How can a small protein grip a surface built mostly of loops, where arginines and lysines lie beside small, nonpolar side chains and exposed backbone? That is the problem posed by this site on the G/U mismatch-specific uracil-DNA glycosylase from Schleiferiaceae. Our binder has 74 residues, with an acidic loop leading into two helices. Every structure and change in binding here is computed, not measured.

Target: MSVKVYHRFNPFIPPGIKILIIGTFNPDVPCNAAHFYYSRPQNHFWRILPAVYDYPNLKKASPAEKQNFLSIHHIGLADLILSVNVETGCECNFSDQYLDDKVLEWFPVEKAILNHPTLKLVAFTRKSFEKIPAIRHRIHQVKSTCQSASIAFAFLPTPSRGITDQKLLDWKNVLNI

Starting binder: SLFDFDDDDEDDGSPEGELRKLLENFIDQMEDALEALKEAINDPDRDPEYIEAILEAIRQIYDNFEKQLLARLQ

Modelled complex:
Amino acid sequence: MSVKVYHRFNPFIPPGIKILIIGTFNPDVPCNAAHFYYSRPQNHFWRILPAVYDYPNLKKASPAEKQNFLSIHHIGLADLILSVNVETGCECNFSDQYLDDKVLEWFPVEKAILNHPTLKLVAFTRKSFEKIPAIRHRIHQVKSTCQSASIAFAFLPTPSRGITDQKLLDWKNVLNI
Amino acid sequence: SLFDFDDDDEDDGSPEGELRKLLENFIDQMEDALEALKEAINDPDRDPEYIEAILEAIRQIYDNFEKQLLARLQ
């Protein structure tokens, strides 16, 4: 028995973006507390990204405030996956390893890239691809499109869980365009 | 420590590494579900059916973790 699970959020890609930051998925299920991208309890995105721009932590900020910050800095957000087909009773397994062979619909990232001529950098919020070959293949296709379009592509250390001075430095270096 | 996994950490496939990942995923799923439950309880406009769905999700998270943990200990 299986059930289709959709992504909870629309992509946030305003006109004039310079940077597109791509994650994996954000399932629309009751056990997901997220109100916006990267807003689950263990995620430090809304501490790390504002810190790159010397701006206060936005973890507790509203989705509208987070979107305003992104717009001011010309940053878009999207995920690779639009929907998955998971085993009934496993809807709350958010791990990329579990989801990797269950993707039904991928976000058409290449079309988004080509439709935003101001875009200078695409960054993916994960550096390791062990046991996730479908996600690895998908992001390789995205990277190839960036190369063909002369758009930079980089990996960011995951904003999930632990935060270190090195992780913040890596984000600053990647996003300094 | 078993609980200091990061998504970027190199997974060596060892039984100890797989156990640490199982525990960390369980903790993440439970924290997400409990946060959702806390918000639903504090929102008097929420449908009781939505709260019941979160409680069922919490039960399933625990059941799945228990099955996977016991399978690895045998």
């Amino acid at each position: 028995m299986s059930v289709k699970v959709y992504h909870r959020f629309n992509p946030f890609i305003p006109p004039g973006i310079k940077i597109l930051i791509i994650g994996t998925f954000n399932p629309d299920v009751p056990c997901n507390a997220a109100h916006f991208y990267y807003s689950r309890p263990q995620n430090h995105f809304w501490r790390i990204l504002p810190a790159v721009y010397d701006y206060p932590n936005l973890k507790k900020a509203s989705p509208a405030e987070k979107q305003n910050f992104l717009s001011i800095h010309h940053i878009g957000l999207a995920d690779l996956i639009l929907s998955v087909n998971v085993e009934t009773g496993c809807e709350c397994n958010f791990s990329d390893q579990y989801l990797d062979d269950k993707v039904l619909e991928w976000f058409p990232v290449e079309k988004a890239i080509l439709n935003h001529p101001t875009l200078k950098l695409v960054a993916f919020t994960r550096k390791s691809f062990e046991k996730i070959p479908a996600i690895r293949h998908r992001i390789h296709q995205v990277k190839s499109t960036c190369q063909s379009a002369s758009i930079a592509f980089a990996f960011l250390p995951t904003p999930s869980r632990g935060i270190t001075d090195q992780k913040l430095l890596d984000w600053k270096n990647v996003l300094n365009i | 420590s078993l609980f200091d996994f990061d998504d970027d950490d190199e997974d060596d496939g060892s039984p100890e590494g797989e156990l640490r990942k199982l525990l960390e995923n369980f903790i993440d799923q439970m924290e997400d579900a409990l946060e959702a439950l806390k918000e639903a309880i504090n929102d008097p406009d929420r449908d009781p059916e939505y709260i019941e769905a979160i409680l069922e999700a919490i039960r399933q998270i625990y059941d799945n973790f228990e099955k996977q943990l016991l399978a690895r200990l045998q």

Substitutions are always in the binder, and each variant is compared with its parent, the best design so far.

Problem: Binder D32, in helix 1, lies against target F94 and forms a salt bridge with target R40. Does D32N improve binding, or is it a liability?

Solution: It greatly improves predicted binding and is carried forward. The asparagine still touches both residues without the salt bridge, while binder D7 reaches target R126, near target D96. A neutral amide may cost less to shield from water here than a carboxylate.

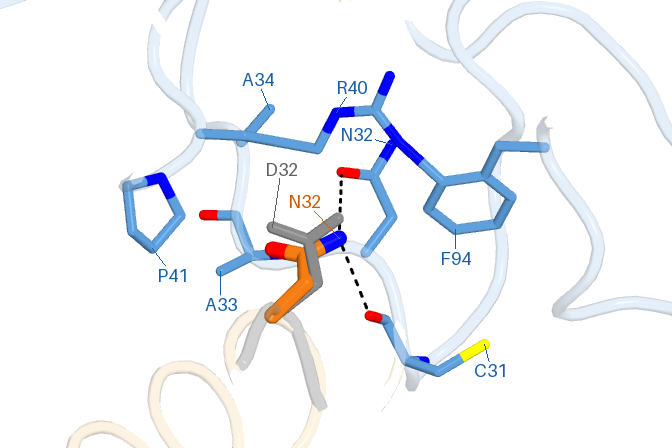
D32N, with the old side chain gray, the new one orange, and target residues including R40 and F94 blue. Each close-up shows one of several predicted models, with close polar atoms joined by dashes; the description keeps to bonds found in a majority of the models.

Problem: Binder D28, in helix 1, pairs with target R161. Is complex formation favoured or disfavoured by D28F?

Solution: Disfavoured, in the model. The phenylalanine rests on target Q42 and hydrogen-bonds to it through its backbone, while binder D8 leaves target K127. The new contacts probably cannot replace the lost salt bridge.

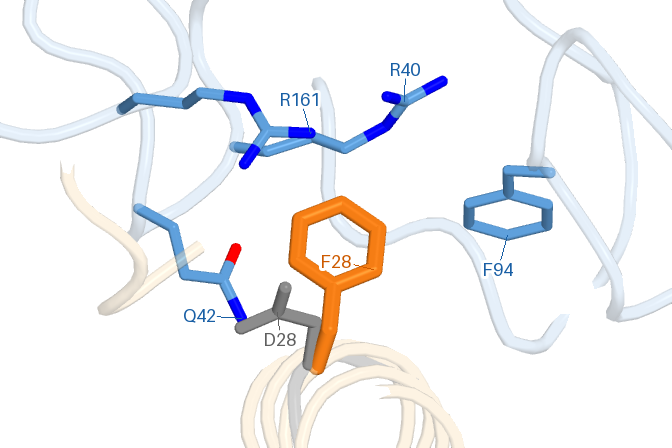
D28F with target R40, Q42, F94 and R161.

Problem: Consider A36I, where the helix 1 alanine sits against target A33. Does it raise, lower, or preserve binding?

Solution: It sharply lowers predicted binding. No reliable complex emerges, so we can only infer that a branched side chain is too bulky for this close approach.

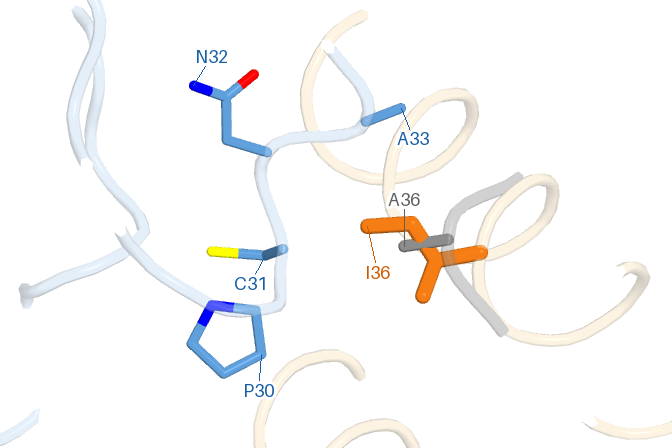
A36I with target P30, C31, N32 and A33.

Problem: Binder N32 touches target R40 and F94, while binder R46, in a loop, has no lasting target contact. If N32D+R46P were made, would binding suffer?

Solution: Yes, predicted binding suffers badly, and the binder cannot be placed with confidence. Undoing the helpful D32N probably contributes; the proline's own effect is unknown.

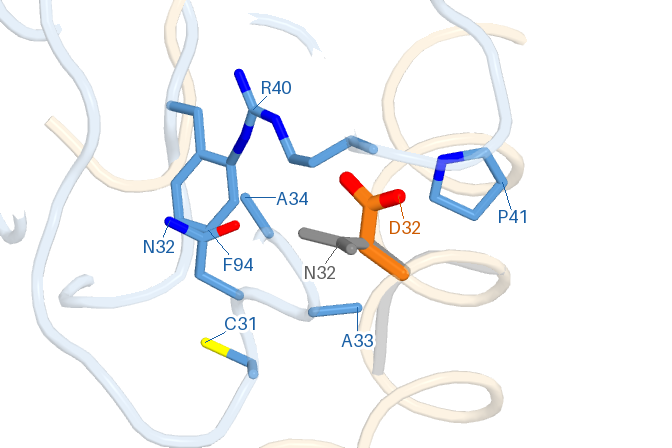
N32D, laid onto the parent's pose, with target residues including R40 and F94.

Problem: Return to binder D28 and its salt bridge with target R161. Is the D28S variant an improvement over the parent?

Solution: No, it's a predicted step backward. Serine only grazes target Q42 and R161, and binder D7 moves away from target R126 and D96. Both a large and a small replacement lose, suggesting that the negative charge matters.

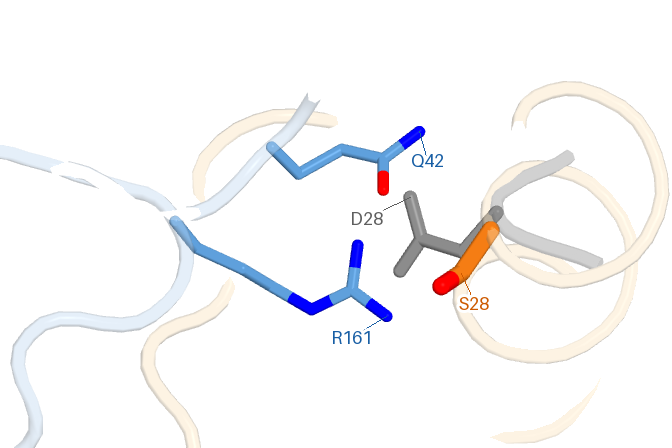
D28S with target Q42 and R161.

Problem: Binder L2, in the opening loop, has no stable partner, and E35, in helix 1, rests on target A33 and P41. Does L2M+E35R improve binding, or is it a liability?

Solution: It's a severe predicted liability, leaving no trustworthy pose. A long cation near the target's R40 loop is a plausible cause, but neither substitution is tested alone.

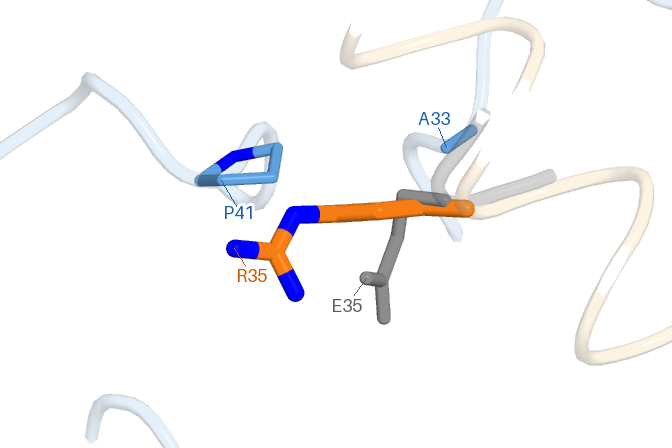
E35R with target A33 and P41.

Problem: Binder E24, in helix 1, brushes target R161, while D63, in helix 2, makes no consistent contact. Is complex formation favoured or disfavoured by E24F+D63E?

Solution: Favoured, by prediction, and both join the parent. Binder F24 likewise only brushes the arginine, E63 stays free, and N25 gains a hydrogen bond to target N93. Aromatic rings can stack on arginine, but these contacts do not establish which substitution helps.

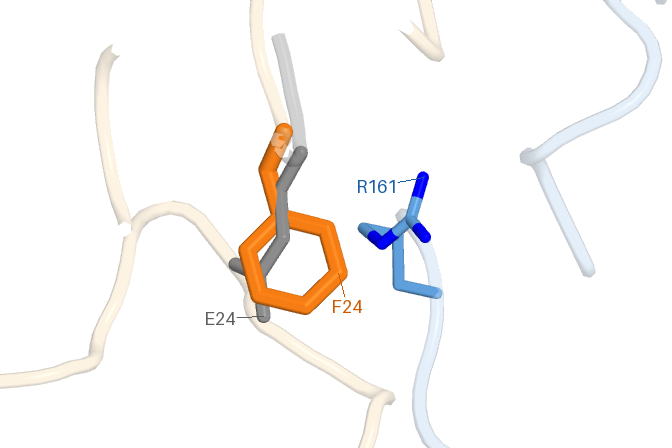
E24F with target R161.

Problem: Consider E10D, in the acidic loop, where the glutamate lies near the like-charged target E130. Does it raise, lower, or preserve binding?

Solution: It lowers modelled binding. Binder D10 has no regular contact, and the pose shifts. Binder N32 gains hydrogen bonds, D7 trades target R126 for R161, and D6 leaves target T158. These mixed changes do not clearly explain the loss.

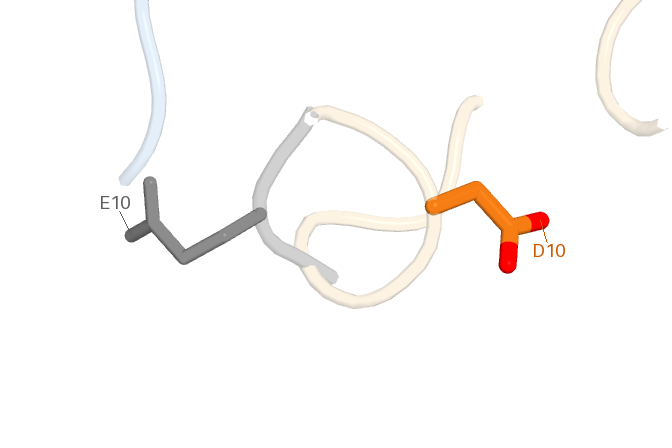
E10D, with the parent laid onto the new pose and no target residue close enough to draw.

Problem: Binder D11, in the same loop, touches target E130 and pairs with target K131. Is the D11E variant an improvement over the parent?

Solution: No, predicted binding is on par, so the parent stands. The glutamate loses the salt bridge and sits near target E130, suggesting that this bridge contributes little.

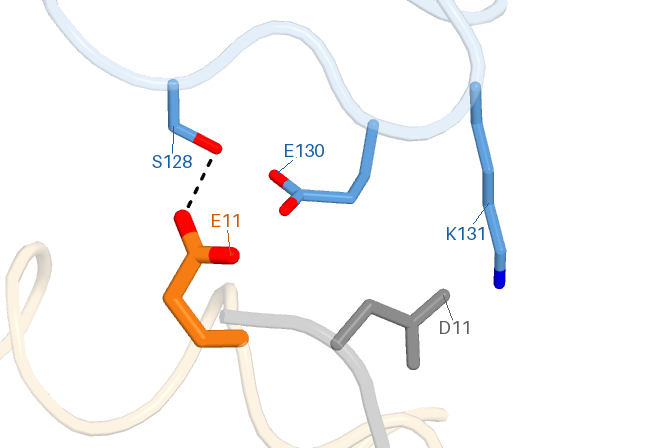
D11E with target S128, E130 and K131.

Problem: Binder D7, in the loop, holds target R126 by a salt bridge and a backbone hydrogen bond, touches target T158 and lies near target D96. Binder E18, in helix 1, pairs with target K131. If D7E+E18K were made, would binding suffer?

Solution: Yes, it is expected to suffer. Binder E7 merely skims target T158 and S160, and K18 finds no lasting partner. Either lost salt bridge could be responsible.

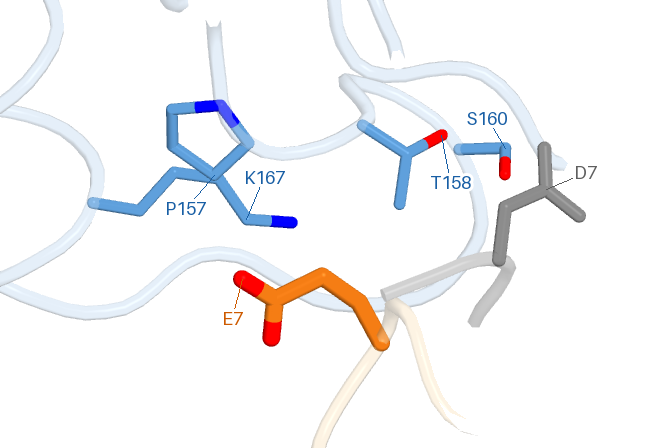
D7E, with the parent laid onto the new pose, beside target P157, T158, S160 and K167.

Problem: Binder D7 and D11 still pair with target R126 and K131, respectively. Does D7E+D11E improve binding, or is it a liability?

Solution: Neither; it's predicted to be neutral and is not kept. Both salt bridges go, but binder E7 hydrogen-bonds to target R126 and T158, and E11 touches target E130. This tolerance points toward E18K as the previous variant's problem.

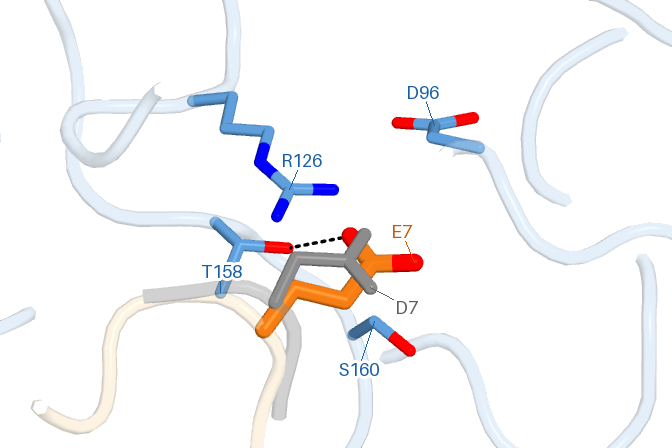
D7E with target D96, R126, T158 and S160.

Problem: Binder E35 lies across target A33 and P41. Is complex formation favoured or disfavoured by E35Q?

Solution: Neither; modelled formation is about the same, and E35 stays. Glutamine keeps both contacts, although binder N25 loses its bond to target N93. Shape apparently matters more here than negative charge.

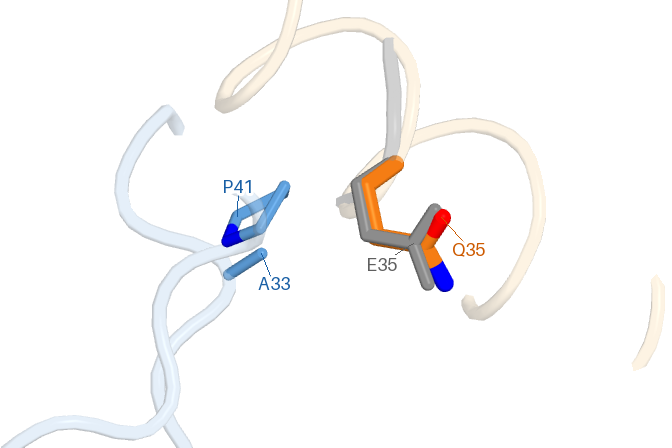
E35Q with target A33 and P41.

Problem: Consider E31A, where the helix 1 glutamate hydrogen-bonds to target Q42. Does it raise, lower, or preserve binding?

Solution: It raises predicted binding and enters the parent. Alanine nestles against target Q42, binder D28 gains a salt bridge with target R40, and binder N32 hydrogen-bonds to the target's own N32. Some acidic-loop contacts are lost. The smaller, helix-favouring residue may let its neighbours seat better.

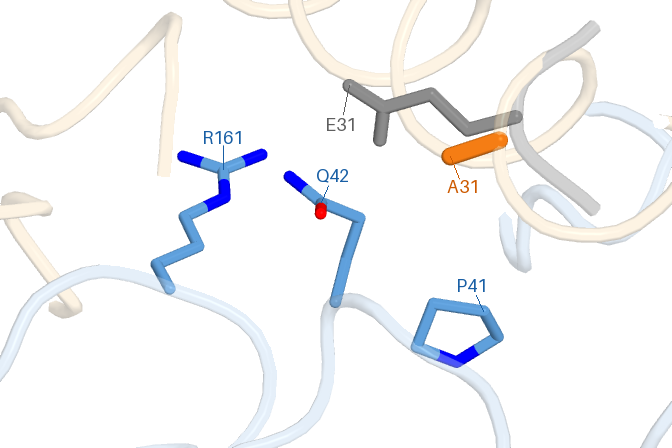
E31A with target P41, Q42 and R161.

Problem: Binder D7 now leans on target R161. If D7E were made alone, would binding suffer?

Solution: No, it is predicted to hold steady, and the parent is unchanged. Binder E7 keeps that contact and adds a salt bridge with target R126. Ion pairs in a presumably mobile loop may be worth little.

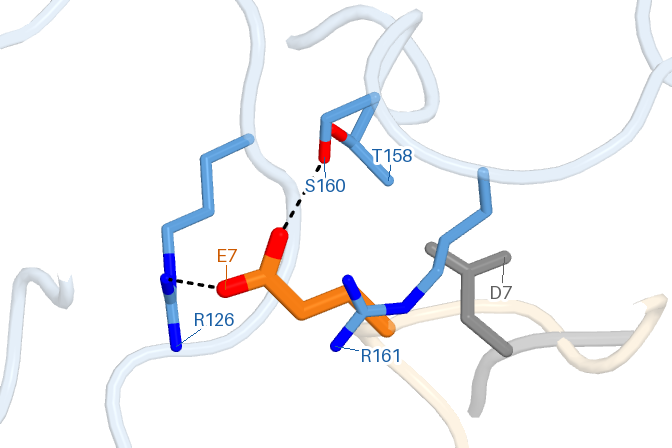
D7E, with the parent laid onto the new pose, beside target R126, T158, S160 and R161.

Problem: Binder Q60, in helix 2, touches target G89. Is the Q60K variant an improvement over the parent?

Solution: No, computed binding is on par, so Q60 stays. Lysine makes the same contact, and its charge apparently finds no partner.

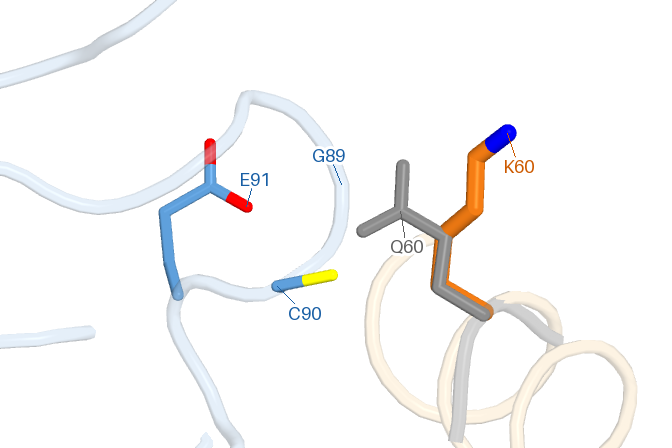
Q60K with target G89, C90 and E91.

The best design carries E24F+E31A+D32N+D63E and is predicted to bind far better than the start, with a confidently modelled interface.

Final binder: SLFDFDDDDEDDGSPEGELRKLLFNFIDQMANALEALKEAINDPDRDPEYIEAILEAIRQIYENFEKQLLARLQ

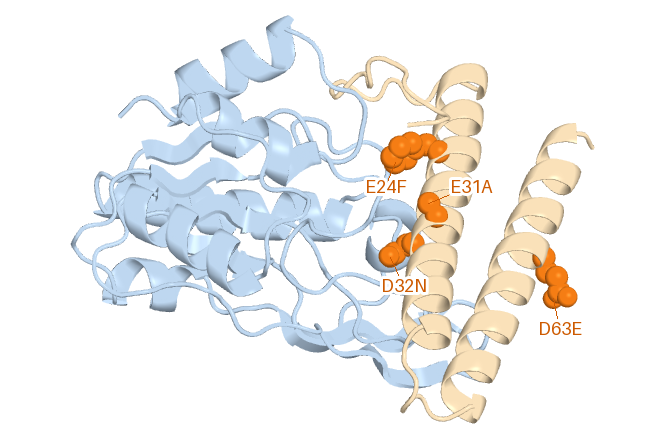
The final complex, with the target pale blue, the binder pale orange and the substituted side chains as orange spheres.

So what does this target want? The predictions favour an interface centred on binder helix 1, with a neutral amide at 32, small side chains at 31 and 36, and an acid at 28 for the target's arginines. An acid at 18, facing target K131, probably helps too. Binder position 35 accepts glutamate or glutamine, while F24, which ends up against target S160 and R161, is supported only together with E63. Helix 2 covers target P30, C31 and C92 with Y50, A53, I54, A57 and I61, none of them varied here.

The predictions argue against bulk at binder position 36, aspartate at 32 or 10, and removing the charge at 28. Less certainly, they disfavour positive charges at 18 and 35. Extra salt bridges are not automatically worth pursuing, since the largest predicted gain comes with giving one up.